User: The target is the citrate lyase acyl carrier protein from Bacillota, and the binder is a nanobody.

Target sequence: MRVTRTAKAGTLESNDIFIMVSPSEAEGVTLELQSIVLAQFGRQIRETILRTVAARGVTQISILAQDRGALDYTIEARVETALDRALAEPGVIL

Starting nanobody: QVQLVESGGGLVQPGGSLRLSCAASGFTFKFSSMTWVRQAPGKGPEWIAVITSGGNTERTDSTKGRFTISRDNAKNTLYLQMTSLKPEDTALYYCAKANVVVDGDDREYRGPGTQVTVSS

The predicted pose of the binder on its target:
């Protein structure tokens, strides 16, 4: 499954993560990640994002993530919302 | 290697404007998302705005719409247009490149910053 639309979820505020998903020209998942806790928790944040994408069966996508200290469940929720918005049929309001 | 060099800072009066630039090299700029971050004395870093390779943007509410991020891919340059500057905008402003997480690269790529001082 591939993403054909750009969509966003989350904010740049404290304790949140901003997620933007976009179409990718190449097969695979590309993740651009910045985080205020990158050195300490970067691996866990990456794993949470990638696991959530894989659970939705998405195999061709570009992702931008800007983390301001979000908990894992917030990260999962923002990724799922962005994917819901990116995979919605034209004209469906989410 | 990745290099980011900011310029355009300085001393400005309240209500003034500045345009910050970030010259990028050592990577394919047009494929990378870019951010502006500021850090005031005694405070943690504050992410101000992000722009994707495709030109989509997001910005923090704290600047109340006074700052606009943009990019010129032909010049490998990132911009921050700042207007209606206030004393609380006084900070070191630096640009940053998002880490591409294909092979677990956790390195932060940012420039040394340019100082913006807003004082009457």
């Amino acid at each position: 499954m591939r993403v054909t639309r750009t969509a966003k979820a989350g904010t740049l505020e404290s304790n949140d993560i901003f997620i933007m998903v976009s179409p990718s020209e190449a097969e695979g998942v590309t993740l651009e990640l910045q985080s205020i806790v990158l050195a300490q928790f970067g691996r866990q944040i990456r794993e949470t994002i990638l696991r959530t994408v894989a659970a939705r069966g998405v195999t061709q996508i570009s992702i931008l993530a800007q983390d301001r200290g979000a908990l894992d469940y917030t990260i999962e929720a923002r990724v799922e919302t962005a994917l819901d918005r990116a995979l919605a049929e034209p004209g469906v309001i989410l | 290697q990745v290099q980011l060099v900011e310029s355009g800072g300085g001393l400005v009066q309240p209500g003034g404007s500045l345009r910050l630039s970030c010259a990028a090299s050592g990577f394919t700029f047009k494929f990378s998302s870019m951010t502006w971050v500021r850090q005031a004395p005694g405070k943690g870093p504050e992410w101000i705005a992000v722009i994707t390779s495709g030109g989509n943007t997001e910005r923090t509410d704290s600047t109340k719409g006074r700052f606009t991020i943009s990019r010129d891919n032909a010049k490998n340059t990132l911009y921050l247009q700042m207007t209606s500057l206030k004393p609380e905008d006084t900070a070191l402003y630096y640009c940053a490149k998002a880490n591409v997480v294909v092979d677990g690269d956790d390195r932060e790529y940012r420039g040394p910053g340019t100082q913006v001082t807003v004082s009457s």

What is the site like?

Model: It is mostly a face of beta strands. Target F18, M20 and L64 form a hydrophobic patch with loop residue L12, bordered by polar K8, E32, Q34 and Q66. The nanobody's CDR2 covers the patch, while CDR3 pairs with the backbone of target L31 and L33. Numbering runs sequentially along each chain, without an antibody scheme. All structures and binding changes here are computed predictions, unconfirmed by experiment. Each candidate is compared with the reference, the best design up to that point.

User: What does N to D at position 99 do?

Model: This candidate is predicted to bind worse, so the starting design remains the reference. N99 in CDR3 shares a backbone hydrogen bond with target L33. Aspartate could in principle keep that bond, but the candidate has no reliably modelled placement, leaving the cause unclear.

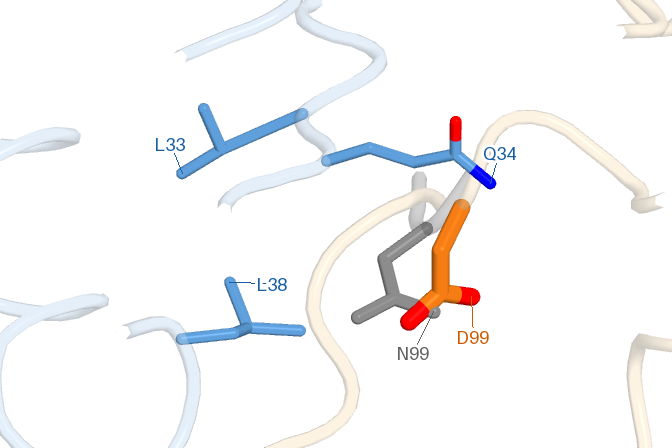
N to D at position 99, with the old side chain gray, the new one orange, and target L33, Q34 and L38 blue. Throughout, dashed lines are the polar contacts of just the one model drawn; a bond that most other predictions lack is treated as absent in the text.

User: And T to D at position 35?

Model: It too is predicted to bind worse and is dropped. T35 in CDR1 hydrogen-bonds to target Q34. A charge may be hard to accommodate there, though the new complex is too uncertain to tell.

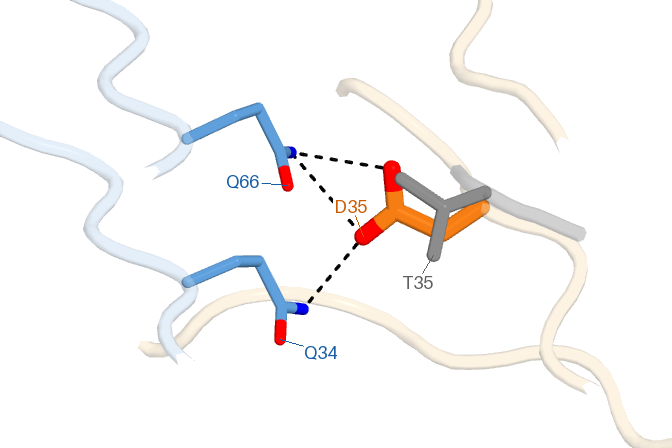
T to D at position 35, with target Q34 and Q66.

User: What about E to Q at position 58?

Model: That one is predicted to bind better and becomes the reference. This CDR2 residue trades a salt bridge with target K8 for a hydrogen bond, still resting on target L12 and F18. Binder T35 and T60 gain hydrogen bonds to target Q66 and E13, respectively. A neutral amide is plausibly easier than a carboxylate to bury beside the hydrophobic patch.

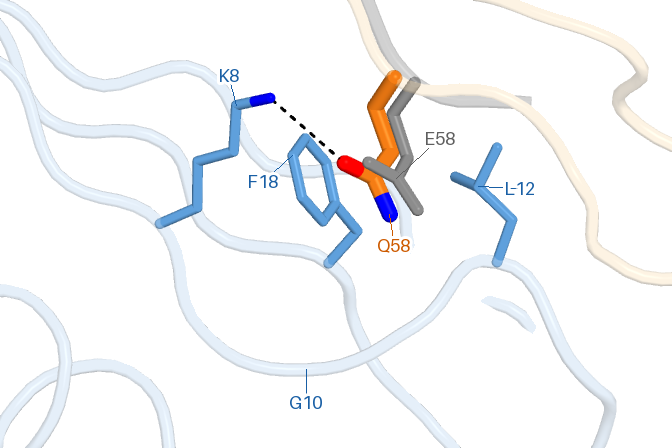
E to Q at position 58, with target K8, L12 and F18.

User: How does V to T at position 102 fare?

Model: The candidate is predicted to bind better, so T102 carries forward. Valine at this CDR3 position has no stable contact, whereas threonine lies against target T30, L31 and L50 and hydrogen-bonds to the L31 backbone. The two are similar in size, which points to the hydroxyl. Elsewhere, the binder gains contacts with target R68, and its E108 meets target L38, while its D106 loses both L38 and a salt bridge to target R46.

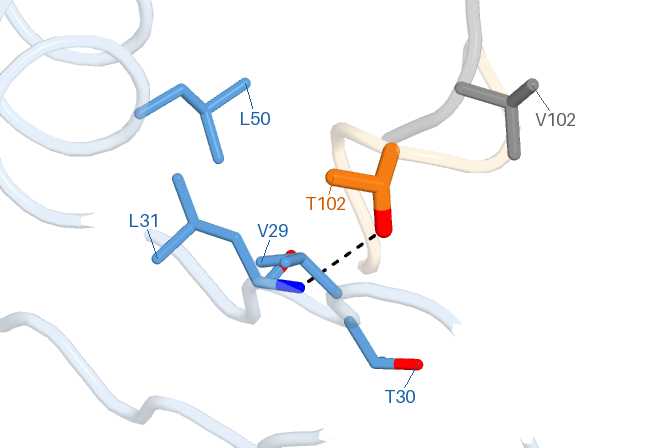
V to T at position 102, with target T30, L31 and L50.

User: And T to I at position 102?

Model: With isoleucine, the nanobody is predicted to bind worse, and T102 stays. The threonine's packing and hydrogen bond disappear, as does the backbone bond between binder N99 and target L33. Binder D106 regains its salt bridge, apparently without making up the loss.

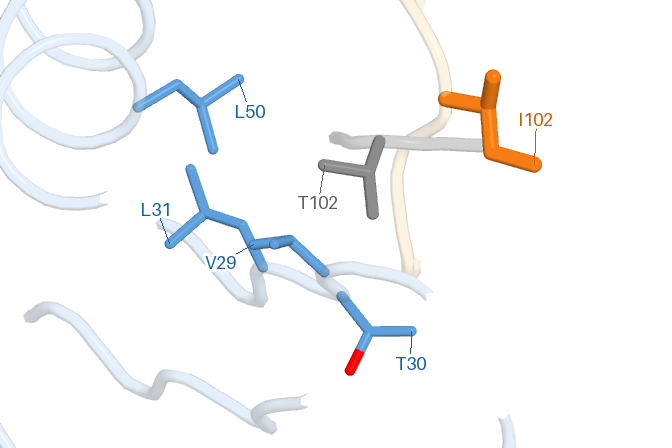
T to I at position 102, with target T30, L31 and L50.

User: What happens with A to L at position 96?

Model: Predicted binding is about the same, so the reference keeps A96. Alanine only grazes target Q34. Leucine packs against it, and the backbone of binder K97 adds a hydrogen bond to it, but these extra contacts bring no clear benefit.

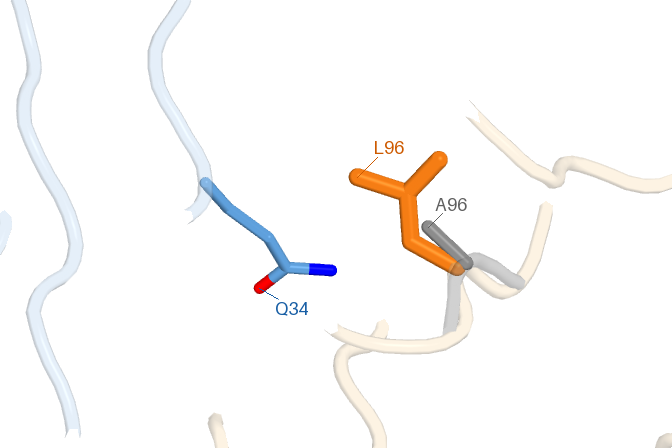
A to L at position 96, with target Q34.

User: What about T to L at position 102?

Model: This candidate is predicted to bind worse and is set aside. Leucine holds none of threonine's contacts steadily, and binder E108 leaves target L38. Valine, isoleucine and leucine all lack a hydroxyl, supporting the inference that the hydrogen bond to target L31 seats this residue.

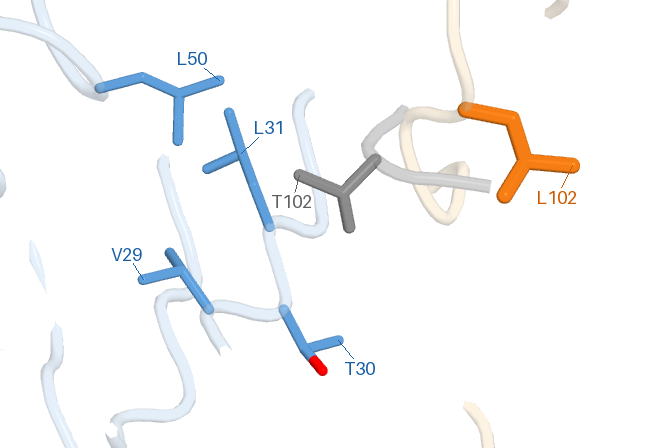
T to L at position 102, with target T30, L31 and L50.

User: Suppose R to Y at position 59 comes with A to F at position 98.

Model: The pair leaves predicted binding essentially unchanged, and neither is kept. Either residue at 59 merely brushes target L12. F98 extends alanine's contacts with target E32 and Q34 to L33, L64 and Q66, but binder T35 and W47 lose their hold on Q34. Gains and losses may cancel.

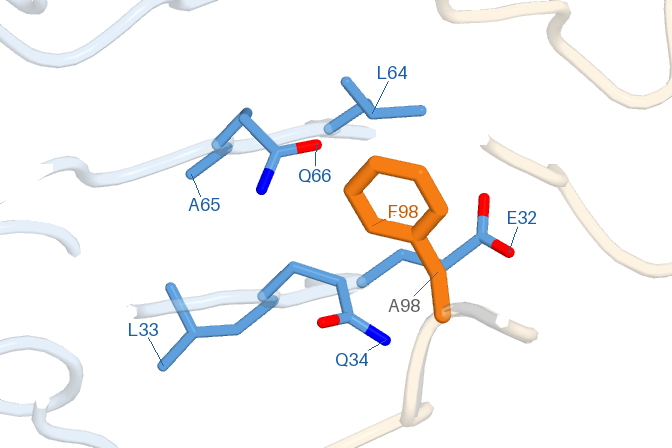
A to F at position 98, with target E32, L33, Q34, L64 and Q66.

User: And E to D at position 108?

Model: It is predicted to bind about equally well, so E108 remains. The shorter side chain loses contact with target L38, suggesting that this CDR3 contact contributes little.

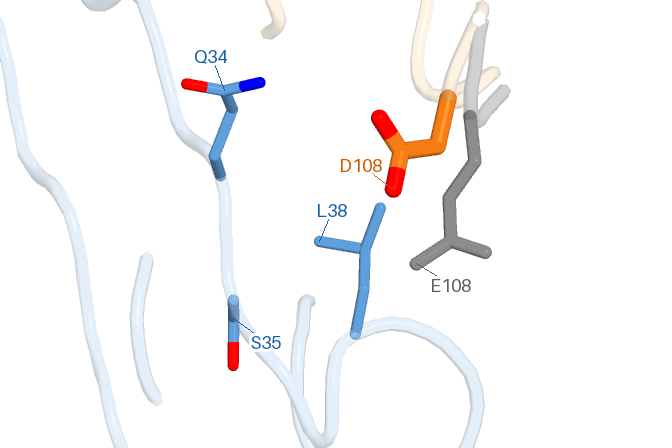
E to D at position 108, with target Q34, S35 and L38.

User: What about A to G at position 98 with V to N at position 100?

Model: That candidate is predicted to bind far worse, and the reference stands. Binder A98 rests on target E32 and Q34, and V100 skims target T30, L31 and E32. Neither replacement keeps a stable contact, and the nanobody shifts position. Glycine's flexibility or the loss of hydrophobic valine might unsettle CDR3, but their effects cannot be separated.

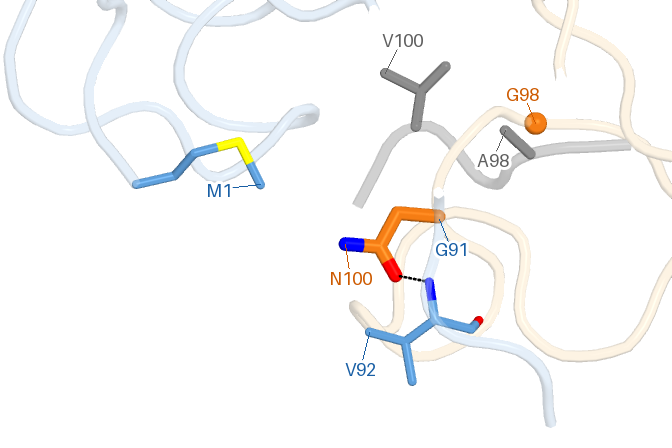
A to G at position 98 and V to N at position 100, with the old binder overlaid on the new pose and target M1, G91 and V92 drawn.

User: How about F to K at position 31 with A to L at position 98?

Model: Together they give a candidate predicted to bind better, which becomes the reference. Binder position 31 has only glancing contact with target E32 either way. L98 keeps target E32 and Q34 and reaches L64, although binder S33 loses L64 and T35 loses its bond to Q34. Leucine filling space beside the hydrophobic patch is a plausible explanation, but K31 may also contribute.

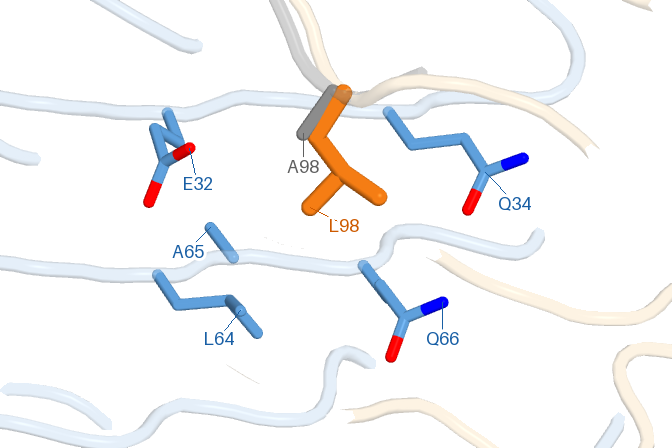
A to L at position 98, with target E32, Q34 and L64.

User: What does V to L at position 50 do?

Model: The result is predicted to bind worse, so the binder keeps V50. This CDR2 valine sits on target F18, L64 and Q66. Leucine retains the first two but loses Q66, and binder T35 loses its hydrogen bond to that residue too. The longer side chain may fit this space poorly.

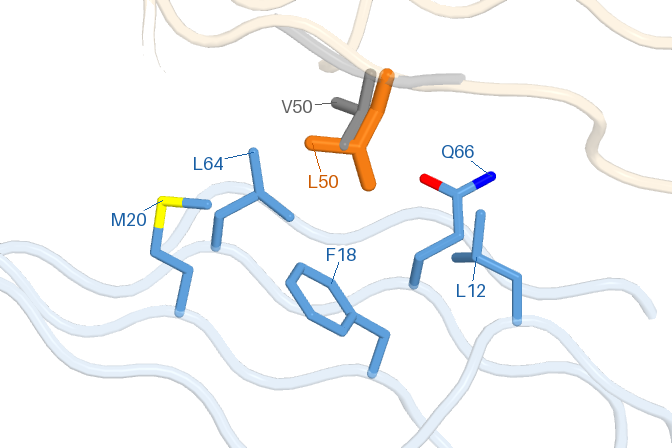
V to L at position 50, with target F18, L64 and Q66.

User: And L to S at position 98 with T to I at position 102?

Model: This combination is predicted to bind far worse and is discarded. S98 touches target E32 but gives up Q34 and L64, while I102 loses threonine's contacts. Isoleucine alone is already unfavorable in an earlier reference, and the reduced packing at 98 probably adds to the cost.

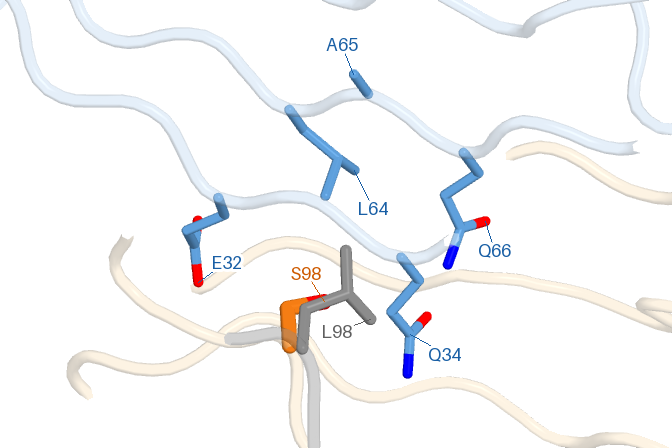
L to S at position 98, with target E32, Q34 and L64.

User: What about Q to W at position 58?

Model: With tryptophan, the nanobody is predicted to bind far worse, so Q58 stays. The ring lies against target K8, L12 and F18, but the hydrogen bond to K8 is gone, along with the one from binder T60 to target E13. Bulk seems a poor replacement for those polar contacts.

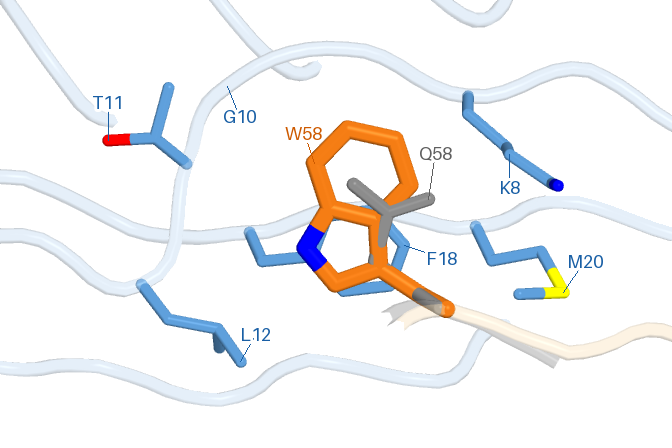
Q to W at position 58, with target K8, L12 and F18.

User: And S to K at position 32?

Model: No real change in binding is predicted, and S32 is retained. Both side chains at this CDR1 position scarcely reach target E32, so the added positive charge forms no salt bridge.

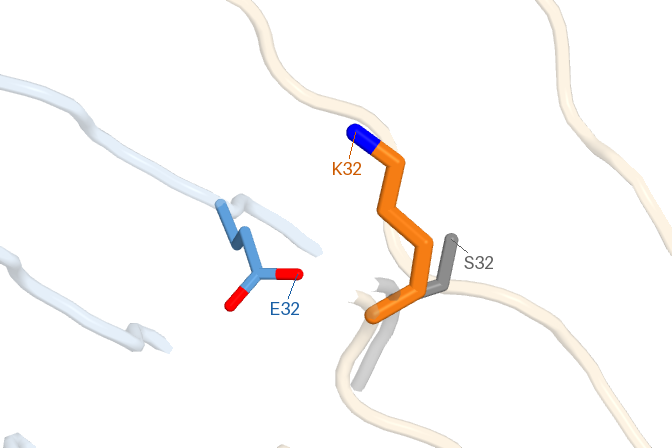
S to K at position 32, with target E32.

User: How does Q to F at position 58 fare?

Model: It is predicted to bind far worse, leaving the reference as it is. No dependable arrangement emerges, so the new contacts are unknown. Phenylalanine cannot make glutamine's hydrogen bond to target K8, which fits a preference for a neutral, polar side chain of modest size.

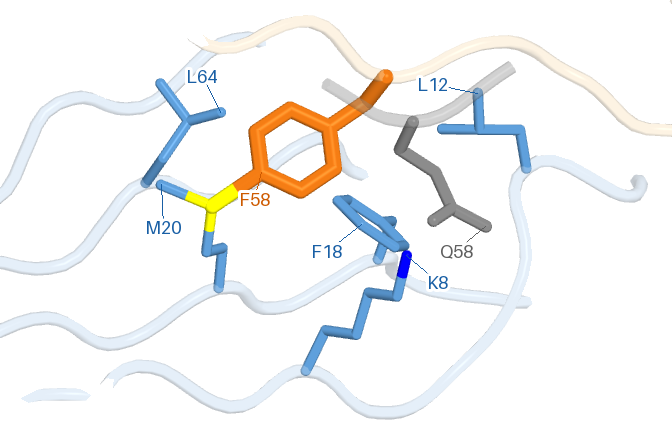
Q to F at position 58, with target K8, L12 and F18.

User: What about T to S at position 52 with N to F at position 56?

Model: This candidate is predicted to bind better and takes over as the reference. In CDR2, S52 largely withdraws from target M20, while F56 keeps asparagine's contact with M20 and adds target T6. Binder S33 also regains target L64. An aromatic ring suits methionine and may cover this edge better, though neither substitution is isolated here.

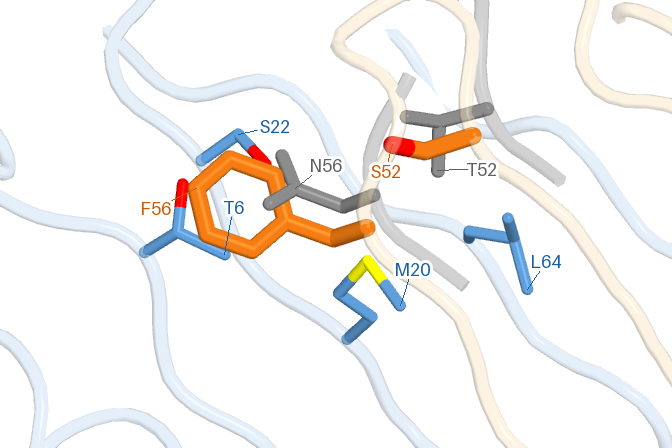
T to S at position 52 and N to F at position 56, with target T6, M20 and L64.

User: And F to I at position 56?

Model: Predicted binding holds roughly level, so F56 stays. Isoleucine contacts the same target T6 and M20, suggesting that hydrophobic reach matters more than aromaticity.

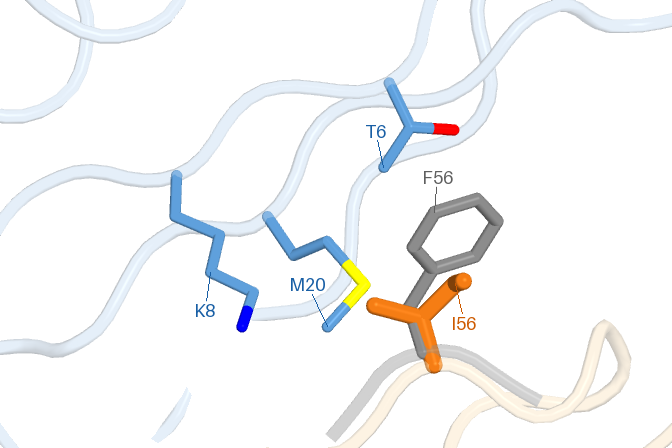
F to I at position 56, with target T6, K8 and M20.

User: What happens with S to T at position 52 and F to V at position 56?

Model: That candidate is predicted to bind worse, and neither substitution is kept. T52 returns to target M20, but V56 contacts only M20, losing target T6, and binder S33 loses target L64. Valine may be too short, although threonine could share responsibility.

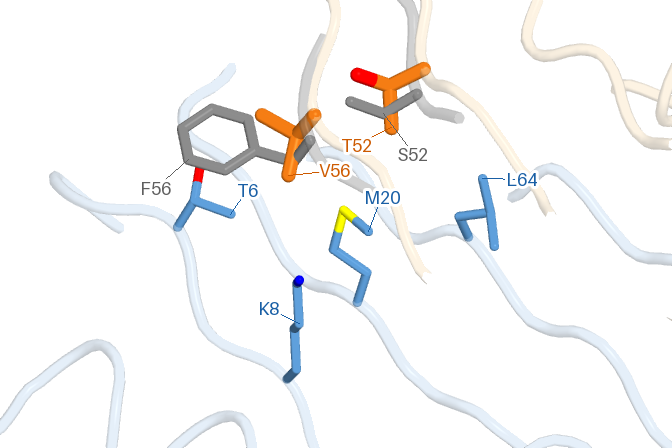
S to T at position 52 and F to V at position 56, with target T6, M20 and L64.

User: Which design ranks highest overall?

Model: The current reference does. It has a confidently modelled interface and is predicted to bind far better than the start. It carries F to K at position 31, T to S at 52, N to F at 56, E to Q at 58, A to L at 98 and V to T at 102.

Its sequence is: QVQLVESGGGLVQPGGSLRLSCAASGFTFKKSSMTWVRQAPGKGPEWIAVISSGGFTQRTDSTKGRFTISRDNAKNTLYLQMTSLKPEDTALYYCAKLNVVTDGDDREYRGPGTQVTVSS

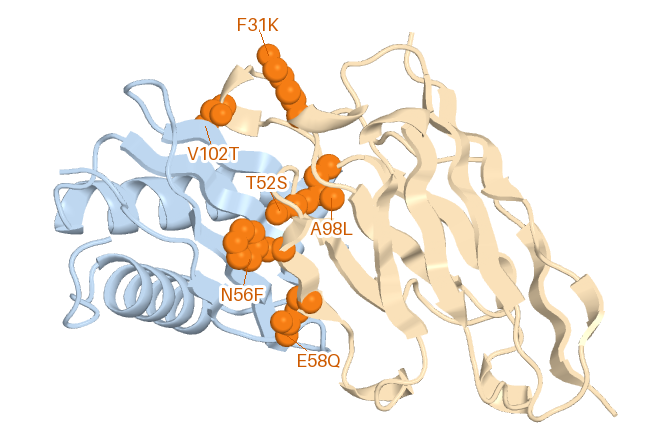
The final complex, with the target pale blue, the binder pale orange and side chains that differ from the start as orange spheres.

User: What does this target want from a binder?

Model: The predictions favor hydrophobic cover for the central patch, with well-placed hydrogen bonds around it. In CDR3, binder N99 and V101 pair with the backbone of target L33 and L31, and position 102 favors threonine, probably for its hydroxyl. Leucine at 98 appears to suit the space by target L64, though it is only seen arriving with K31.

In CDR2, the favored residues are compact valine at 50, a sizable hydrophobe such as phenylalanine or isoleucine at 56 alongside S52, and neutral glutamine at 58 to bond with target K8. Binder S33, T35 and T60 add hydrogen bonds to target E32, Q66 and E13, respectively, and framework W47 supplies broad packing.

The predictions argue against aspartate at binder positions 35 and 99, aromatics at 58, leucine at 50 and purely aliphatic side chains at 102. Glycine or serine at 98 also looks risky, though each appears only in a pair. Extra contact alone, as with leucine at 96, need not improve predicted binding.